The target is human proteasome subunit beta type-10.

Target sequence: TTIAGLVFQDGVILGADTRATNDSVVADKSCEKIHFIAPKIYCCGAGVAADAEMTTRMVASKMELHALSTGREPRVATVTRILRQTLFRYQGHVGASLIVGGVDLTGPQLYGVHPHGSYSRLPFTALGSGQDAALAVLEDRFQPNMTLEAAQGLLVEAVTAGILGDLGSGGNVDACVITKTGAKLLRTLSSPTEPVKRSGRYHFVPGTTAVLTQTVKPLTLELVEETVQAMEVE

Starting minibinder: SSDDDDEEKAKKKARLLKLLPRMIPLLFEFIERVKKRKKDDDDKKKDKEMFEDFIELIIEIIKELKKL

Here is the predicted structure of the unmutated complex.
Amino acid sequence: TTIAGLVFQDGVILGADTRATNDSVVADKSCEKIHFIAPKIYCCGAGVAADAEMTTRMVASKMELHALSTGREPRVATVTRILRQTLFRYQGHVGASLIVGGVDLTGPQLYGVHPHGSYSRLPFTALGSGQDAALAVLEDRFQPNMTLEAAQGLLVEAVTAGILGDLGSGGNVDACVITKTGAKLLRTLSSPTEPVKRSGRYHFVPGTTAVLTQTVKPLTLELVEETVQAMEVE
Amino acid sequence: SSDDDDEEKAKKKARLLKLLPRMIPLLFEFIERVKKRKKDDDDKKKDKEMFEDFIELIIEIIKELKKL
């Protein structure tokens, strides 16, 4: 899984890959990893089991009730604390990572939550098995006060680096743009792993060259998640 | 004005009335998952705590509806 987020001029953008796996086999190519919590607060999960969607929906209902009771929109920091406590209590595992992003009265905020429970507010972050590739892109190109267009391009590039560089990540790039006026979920904003459609130019190629860098390694992704399977023998 | 207050109160009541029936499918989905799971004592404690959280949330929704 590759999840990422960054703060930009007008808000926060979150991004995620769409691969779900089961015992080293791809179980879903378009899994939704960006979850609604409140109108201007969303989260992404890495290492999250099926129980996490049910728990996230319960937390979203709690936040709606709280907003109705108080007449105030929920704070991103409060949602982050509650979501961390609830998921870690009910998941029963170590290993879940979260990115929480949103806009409240104090402006745009992004939180990263690590598997052992530590968390921090960040201008950008990436988590999951593909986090190193995504972080390298973010650290290289992030600037304060980026426009939406620049931030969206950077986010897509970062998540794409995770998809292409990590066997546990794949599928499409989903994104969610959150501003003071609302949120927009962008399913399948990019499809970096779709095969390049071969054109007639291969009928007229003056010379054949090795195209390994262009033809992305779809075949090599099928078999290599053996580390998790080896643990199961015990 | 009192007309504005009545309209806001009606909107709040409508949203609370939509929230309550959304909790029922979540609770049944949770119960079905608990039934299918092999359990040890730690799992039983976590399932009980989560069930109690569902029930508490439903009760709080009903309390807010009674205020209206």
């Amino acid at each position: 899984t590759t999840i990422a987020g960054l703060v930009f001029q007008d808000g926060v953008i979150l991004g995620a890959d769409t691969r779900a796996t089961n015992d080293s086999v791809v179980a879903d190519k378009s899994c939704e990893k960006i979850h609604f919590i409140a109108p201007k607060i969303y989260c992404c999960g890495a290492g999250v089991a099926a129980d996490a969607e049910m728990t996230t929906r319960m937390v979203a209902s709690k936040m709606e009730l709280h907003a109705l009771s108080t007449g105030r929109e929920p704070r991103v920091a409060t949602v982050t604390r509650i979501l961390r406590q609830t998921l870690f209590r009910y998941q029963g595992h170590v290993g879940a990572s979260l990115i929480v992003g949103g806009v409240d009265l104090t402006g745009p905020q992004l939180y990263g939550v690590h598997p052992h429970g530590s968390y921090s507010r960040l201008p950008f972050t990436a988590l999951g098995s593909g986090q190193d590739a995504a972080l390298a892109v973010l650290e290289d190109r992030f600037q304060p006060n980026m426009t939406l267009e620049a931030a969206q391009g950077l986010l897509v590039e970062a998540v794409t680096a995770g998809i292409l560089g990590d066997l546990g990540s794949g599928g499409n790039v989903d994104a969610c743009v959150i501003t003071k006026t609302g949120a927009k979920l962008l399913r399948t904003l990019s499809s970096p792993t779709e095969p390049v459609k071969r054109s007639g130019r291969y009928h007229f190629v003056p010379g054949t060259t090795a195209v390994l860098t262009q033809t992305v390694k779809p075949l090599t992704l099928e078999l290599v998640e053996e580390t998790v399977q080896a643990m199961e023998v015990e | 004005s009192s007309d504005d207050d009545d309209e806001e109160k009606a909107k709040k009541k409508a949203r609370l009335l939509k929230l309550l029936p959304r909790m029922i499918p979540l609770l049944f989905e949770f119960i079905e998952r608990v039934k299918k799971r092999k359990k040890d004592d730690d799992d039983k404690k976590k399932d009980k705590e989560m069930f109690e959280d569902f029930i508490e949330l439903i009760i709080e929704i009903i309390k807010e509806l009674k205020k209206l």

Every structure and outcome here reflects a computational prediction of the interface, not a laboratory measurement.

## Variant 1: K12L+K46M

The K12L+K46M change is predicted to be about neutral for binding. In the binder's first helix, L12 still rests on target L68 but cannot make the lysine's hydrogen bond to that residue's backbone. In the second helix, position 46 shifts from target G92 to Y90. Elsewhere, binder R15 loses its salt bridge to target E64. Gains and losses may cancel, and the starting design remains the running best.

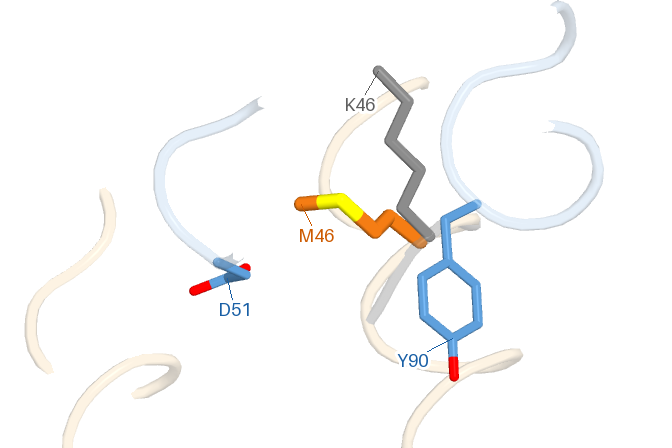
K46M near target D51 and Y90, with the old binder overlaid on the new pose, the old side chain gray, the new one orange and target residues blue. Throughout, dashed lines are the polar contacts of just the one model drawn; the discussion ignores those that don't recur across predictions.

## Variant 2: R33M+F54M

What R33M+F54M does to predicted binding is leave it much as it is. Binder R33 forms a salt bridge with target D51 and a hydrogen bond to the backbone of A50, whereas methionine only grazes this patch. At binder position 54, methionine keeps the contact with target M58 and adds target M54, which may compensate. Neither replacement is kept.

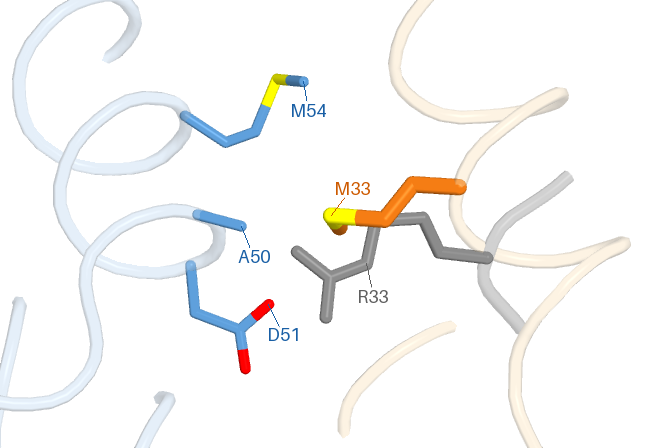
R33M beside target A50, D51 and M54.

## Variant 3: L19N+R33L+M50S+D53V

When introduced into this binder, L19N+R33L+M50S+D53V greatly impairs predicted binding. The complex cannot be modelled reliably, so only the old contacts offer clues. Binder L19 lies against target S61, E64 and L65, and binder M50 against target Y90; both become polar. Binder R33 and D53 give up the charges that pair with target D51 and K62. Any of these could matter, and all are discarded.

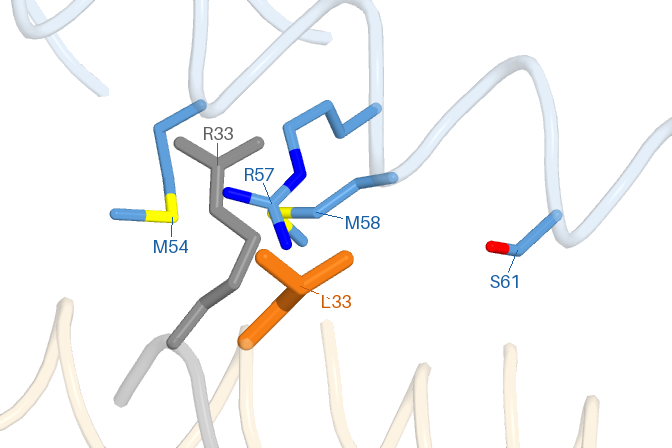
R33L with target M54, R57, M58 and S61, the old binder overlaid on the new pose.

## Variant 4: R37S+D53W

Against the running best, the R37S+D53W variant loses on predicted affinity. Serine in the binder's loop drops the salt bridge to target D51. Tryptophan reaches target T55, M58, V59 and T86, but sacrifices the aspartate's salt bridge to target K62 and hydrogen bond to Y90. The broader packing apparently does not repay the lost polar interactions, and the pair is set aside.

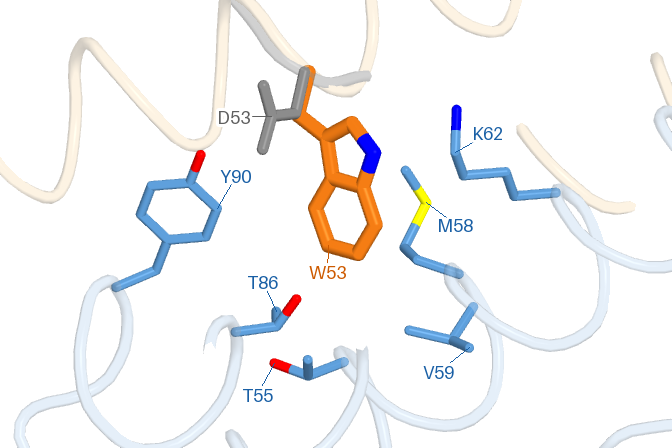
D53W among target T55, M58, V59, K62, T86 and Y90.

## Variant 5: R33Y+F54V

In the R33Y+F54V variant, the modelled interaction with the target is weakened. Tyrosine hydrogen-bonds to target D51 and H93 but has no charge for a salt bridge. Valine loses the phenylalanine's contact with target M58, probably because it is too short. Either loss could contribute, and the starting design stays.

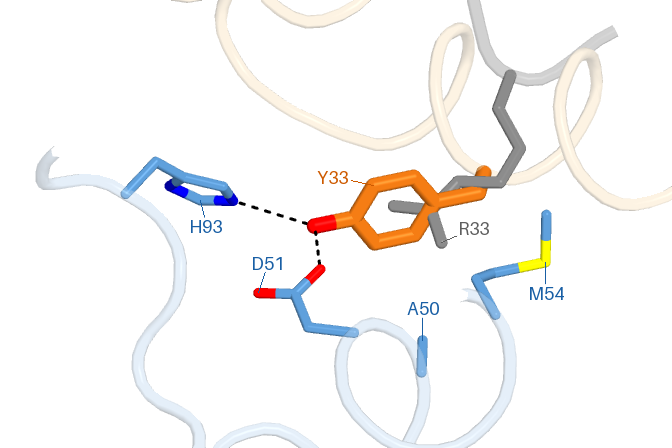
R33Y with target A50, D51, M54 and H93.

## Variant 6: R15K+P21A+D42K+D43K

The R15K+P21A+D42K+D43K change helps predicted binding. The contacts do not explain why: binder K15 stays on target L68 but loses the salt bridge to target E64, and the other three positions have no stable contact before or after. Removing a proline may steady the first helix, and exchanging two aspartates for lysines may suit the acidic surface around target D51. Neither idea is tested separately. All four replacements enter the running best.

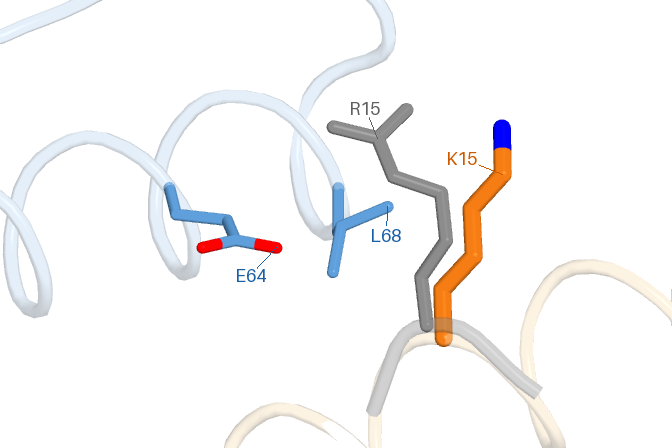
R15K beside target E64 and L68.

## Variant 7: K12L+R33M

What K12L+R33M does to predicted binding is strengthen it slightly. Binder position 12 exchanges a hydrogen bond to the backbone of target L68 for nonpolar packing on that residue. In the running best, binder R33 pairs with target E53 but also lies near the positive target R57. Methionine gives up both the attraction and the repulsion, and settles on target A50. Both replacements appear earlier in neutral variants, so their value may depend on the surrounding sequence. Both are carried forward.

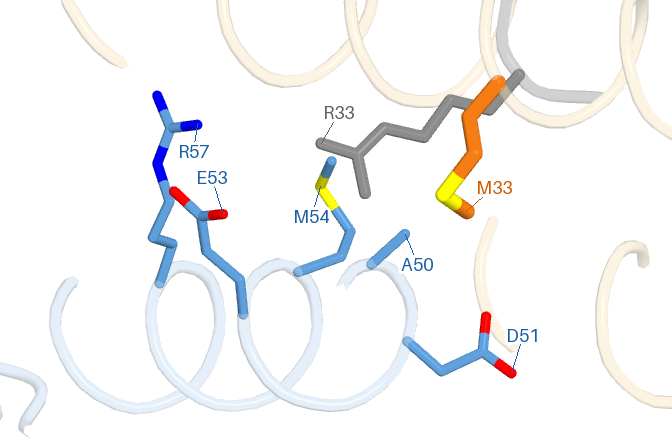
R33M with target A50, D51, E53, M54 and R57.

## Variant 8: L19Y+K45S+K46W+M50L

Introducing L19Y+K45S+K46W+M50L severely impairs predicted binding. Binder Y19 gains hydrogen bonds to target S61 but loses the leucine's contact with target L65. Binder W46 gives up a salt bridge to target D51 and contact with H93, while binder L50 keeps target Y90 but no longer reaches target M54. Binder position 45 has little contact to lose. Poorer fit at several sites is plausible, and nothing is kept.

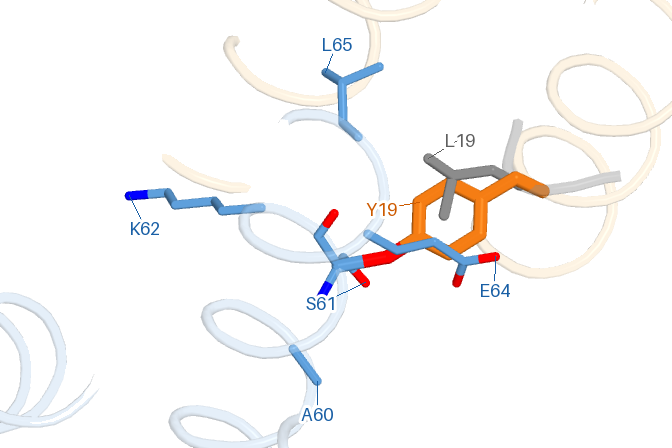
L19Y among target A60, S61, K62, E64 and L65.

## Variant 9: L19R+E49N

Against the running best, L19R+E49N loses heavily on predicted affinity. Binder R19 makes a hydrogen bond to target S61 and a salt bridge to target E64, but leaves L65, and binder R22 loses its own bridge to that glutamate. Binder N49 stays on target Y90 and adds a hydrogen bond to the backbone of R89. The pair is dropped. Three variants replacing binder L19 have now fared very poorly, which suggests that its compact nonpolar shape matters, although none changes it alone.

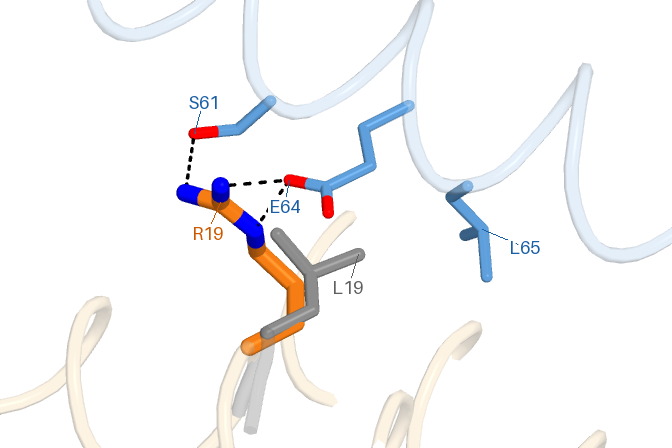
L19R beside target S61, E64 and L65.

## Variant 10: K46M+E60N

In the K46M+E60N variant, the computed interaction with the target is strengthened. Binder M46 forgoes the salt bridge to target D51, keeps Y90 and H93, and adds V94. A flexible nonpolar chain plausibly suits these rings and the valine. Binder position 60 only brushes target L65 either way, but removing its charge may also count, and K46M brought no net gain alongside K12L in the starting design. Both replacements join the running best.

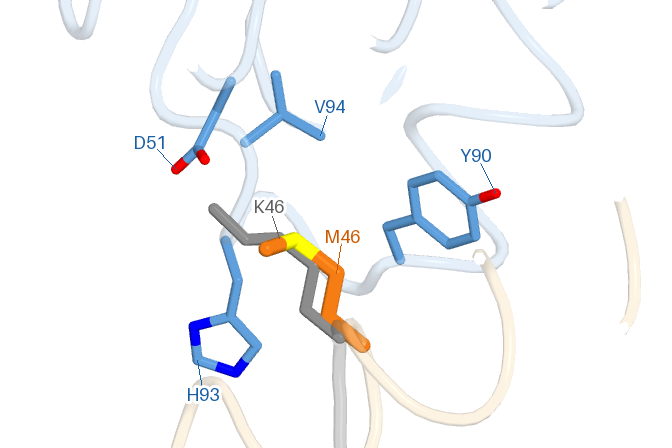
K46M with target D51, Y90, H93 and V94.

## Variant 11: L17M+F54M

The L17M+F54M change is roughly neutral for predicted binding. Binder position 17 makes no lasting target contact with either side chain. Methionine at binder position 54 covers target M54 and M58 as phenylalanine does, suggesting that an aromatic ring is not essential there. The running best is unchanged.

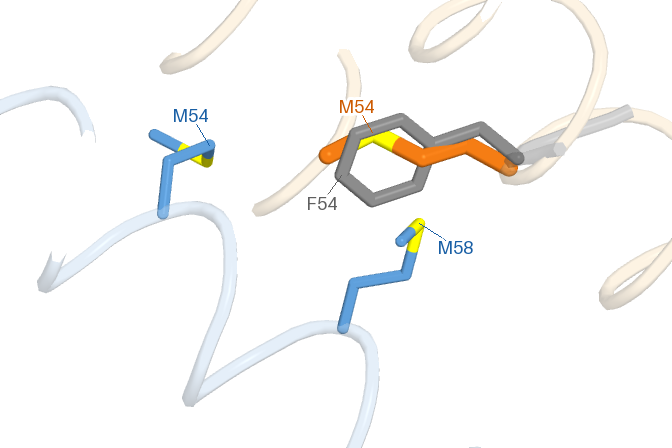
Binder F54M against target M54 and M58.

## Variant 12: M23T+E49L

What M23T+E49L does to modelled binding is strengthen it. Binder T23 turns a packing contact with target S61 into a hydrogen bond, matching one small hydroxyl side chain with another. Binder L49 loses a salt bridge to target R89 but lies against both R89 and Y90; an arginine's hydrocarbon stem and a tyrosine's ring can both accommodate leucine. Binder M50 also gains target M58. The credit cannot be divided, and both replacements are carried forward.

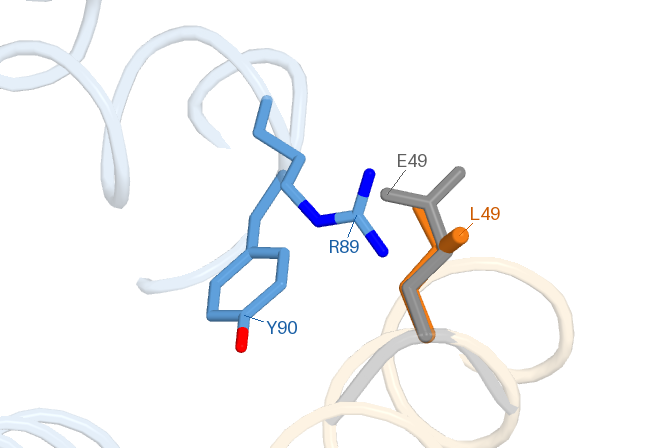
E49L beside target R89 and Y90.

## Variant 13: M46L+F54I+N60I+E64T

When introduced into this binder, M46L+F54I+N60I+E64T has little effect on predicted binding. Binder L46 retains target Y90, H93 and V94. Binder I54 loses target M54 but, unlike the earlier valine, still reaches M58. Binder I60 takes up contact with target L65 as binder T64 largely lets it go. Similar nonpolar coverage may explain the tie, and none of the four is adopted.

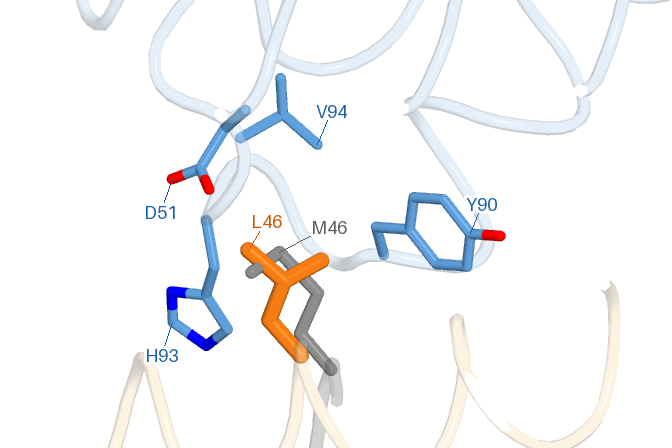
M46L with target D51, Y90, H93 and V94.

## Variant 14: L26F+K43Q+F54M+N60E

Against the running best, L26F+K43Q+F54M+N60E loses on expected affinity. The larger binder F26 extends to target M58, while binder M54 nearly leaves the surface and binder T23 loses its hydrogen bond to target S61. Binder K43, which by now pairs with target D51, becomes a glutamine that hydrogen-bonds to target H93. N60E restores a negative charge with little contact. Crowding and a less favorable charge balance are both possible causes, and the variant is discarded.

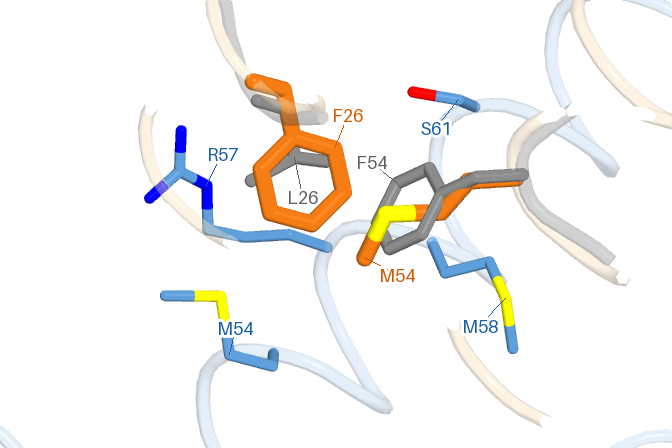
Binder L26F and F54M with target M54, R57, M58 and S61.

## Variant 15: M33L+K43Y

In the M33L+K43Y variant, the predicted interaction is slightly weakened. Binder M33 rests on target A50 and M54, whereas the shorter, branched leucine only skims A50 and D51. Tyrosine at binder position 43 removes the salt bridge to target D51 and offers just glancing contact in return. Both sites appear looser, and the running best stands.

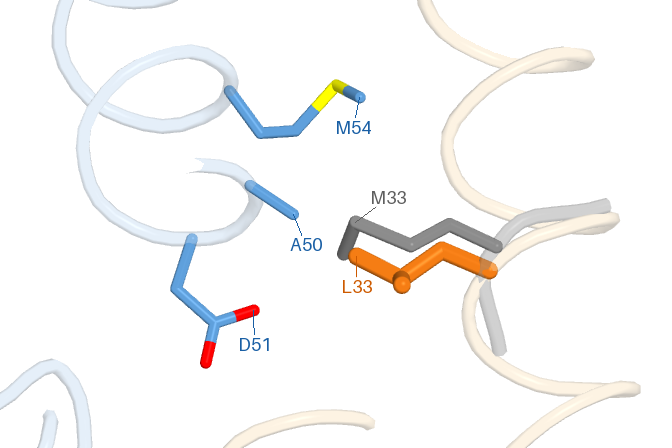
M33L beside target A50, D51 and M54.

## Variant 16: L12M+L16F

The L12M+L16F change is computed to be about neutral for binding. Both new side chains keep target L68, and binder F16 also reaches target L65, while binder E64 loses its contact there. This end of the interface seems to tolerate other nonpolar shapes without rewarding extra bulk. The two leucines stay.

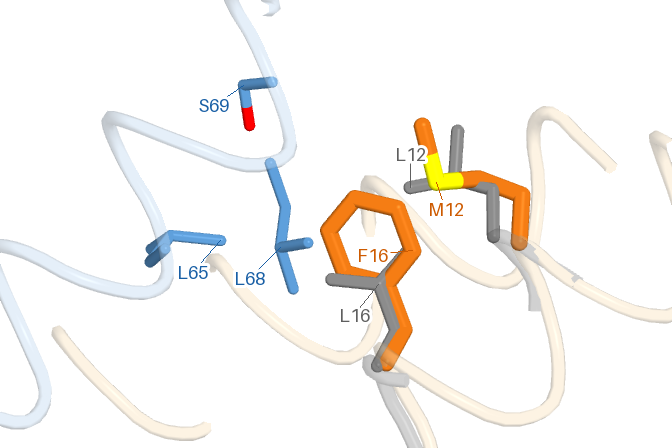
L16F and L12M near target L65, L68 and S69.

## Variant 17: K39S+F54M

K39S+F54M leaves predicted binding essentially as it is. Position 39, in the binder's loop, has no persistent target contact in either form. Methionine at binder position 54 holds target M58 but not target M54, and binder M50 loses both. Binder L26 gains target M58, perhaps making up the difference. Neither replacement is kept.

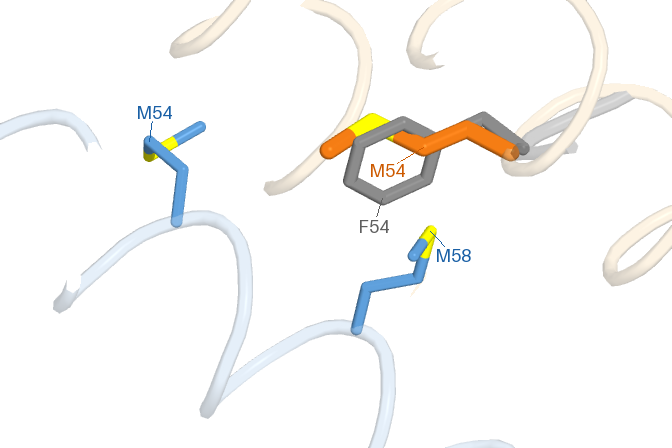
Binder F54M beside target M54 and M58.

## Variant 18: K36R+F54M

When introduced into this binder, K36R+F54M has no clear effect on predicted binding. Packing around target M54 and M58 rearranges as in the previous variant. Binder R36 now touches target V228, and binder K38 meets target T227 and forms a salt bridge with E225. These contacts near the target's C-terminus bring no evident net benefit, and the running best is retained.

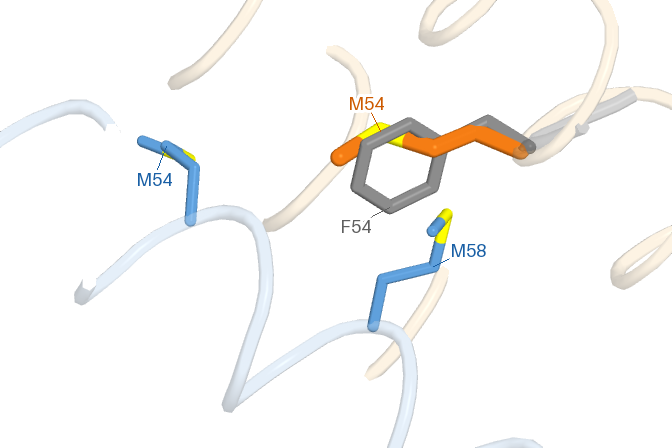
Binder F54M with target M54 and M58.

## The resulting design

The overall best is variant 12, which carries K12L+R15K+P21A+M23T+R33M+D42K+D43K+K46M+E49L+E60N relative to the start. It is predicted to bind far better than the starting design, and its interface is modelled with confidence.

Final sequence: SSDDDDEEKAKLKAKLLKLLARTIPLLFEFIEMVKKRKKDDKKKKMDKLMFEDFIELIINIIKELKKL

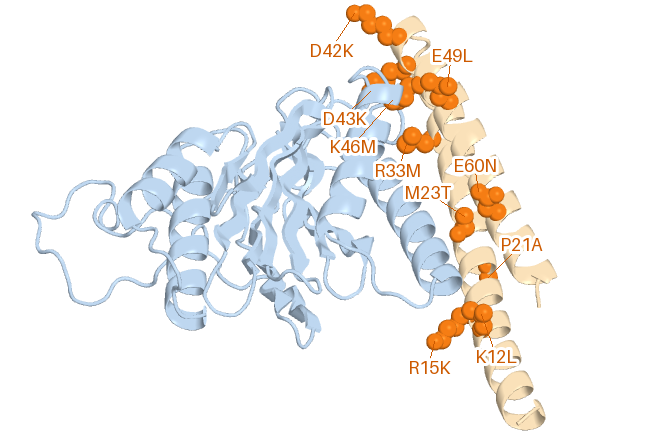
The whole final complex, with the target pale blue, the binder pale orange and side chains that differ from the start as orange spheres.

## What this target wants from a binder

The predictions favor a mostly nonpolar face spread across two helices. At one end, binder L12 and L16 cover target L68, binder I61 meets target L65, and binder L19 fits against target S61, E64 and L65. In the middle, binder L26, F30, M33, M50 and F54 together cover target M54 and M58. Binder position 54 can accept methionine or isoleucine, apparently provided it still packs against target M58. Around target Y90, the favored binder residues are methionine or leucine at 46 and leucine at 49.

The favored polar residues each face a matching partner. Binder R22 pairs with target E64, binder E29 with target R57, and binder R37 and K43 with target D51. Binder T23 hydrogen-bonds to target S61, and binder D53 engages target R89 and Y90.

The predictions argue against asparagine, tyrosine or arginine at binder position 19, a side chain as short as valine at 54, and removing the charges at 37, 43 or 53. Because every variant combines replacements, these position-level preferences remain inferences. Added hydrogen bonds or bulk do not reliably improve predicted binding, especially when existing nonpolar contacts are lost in the exchange.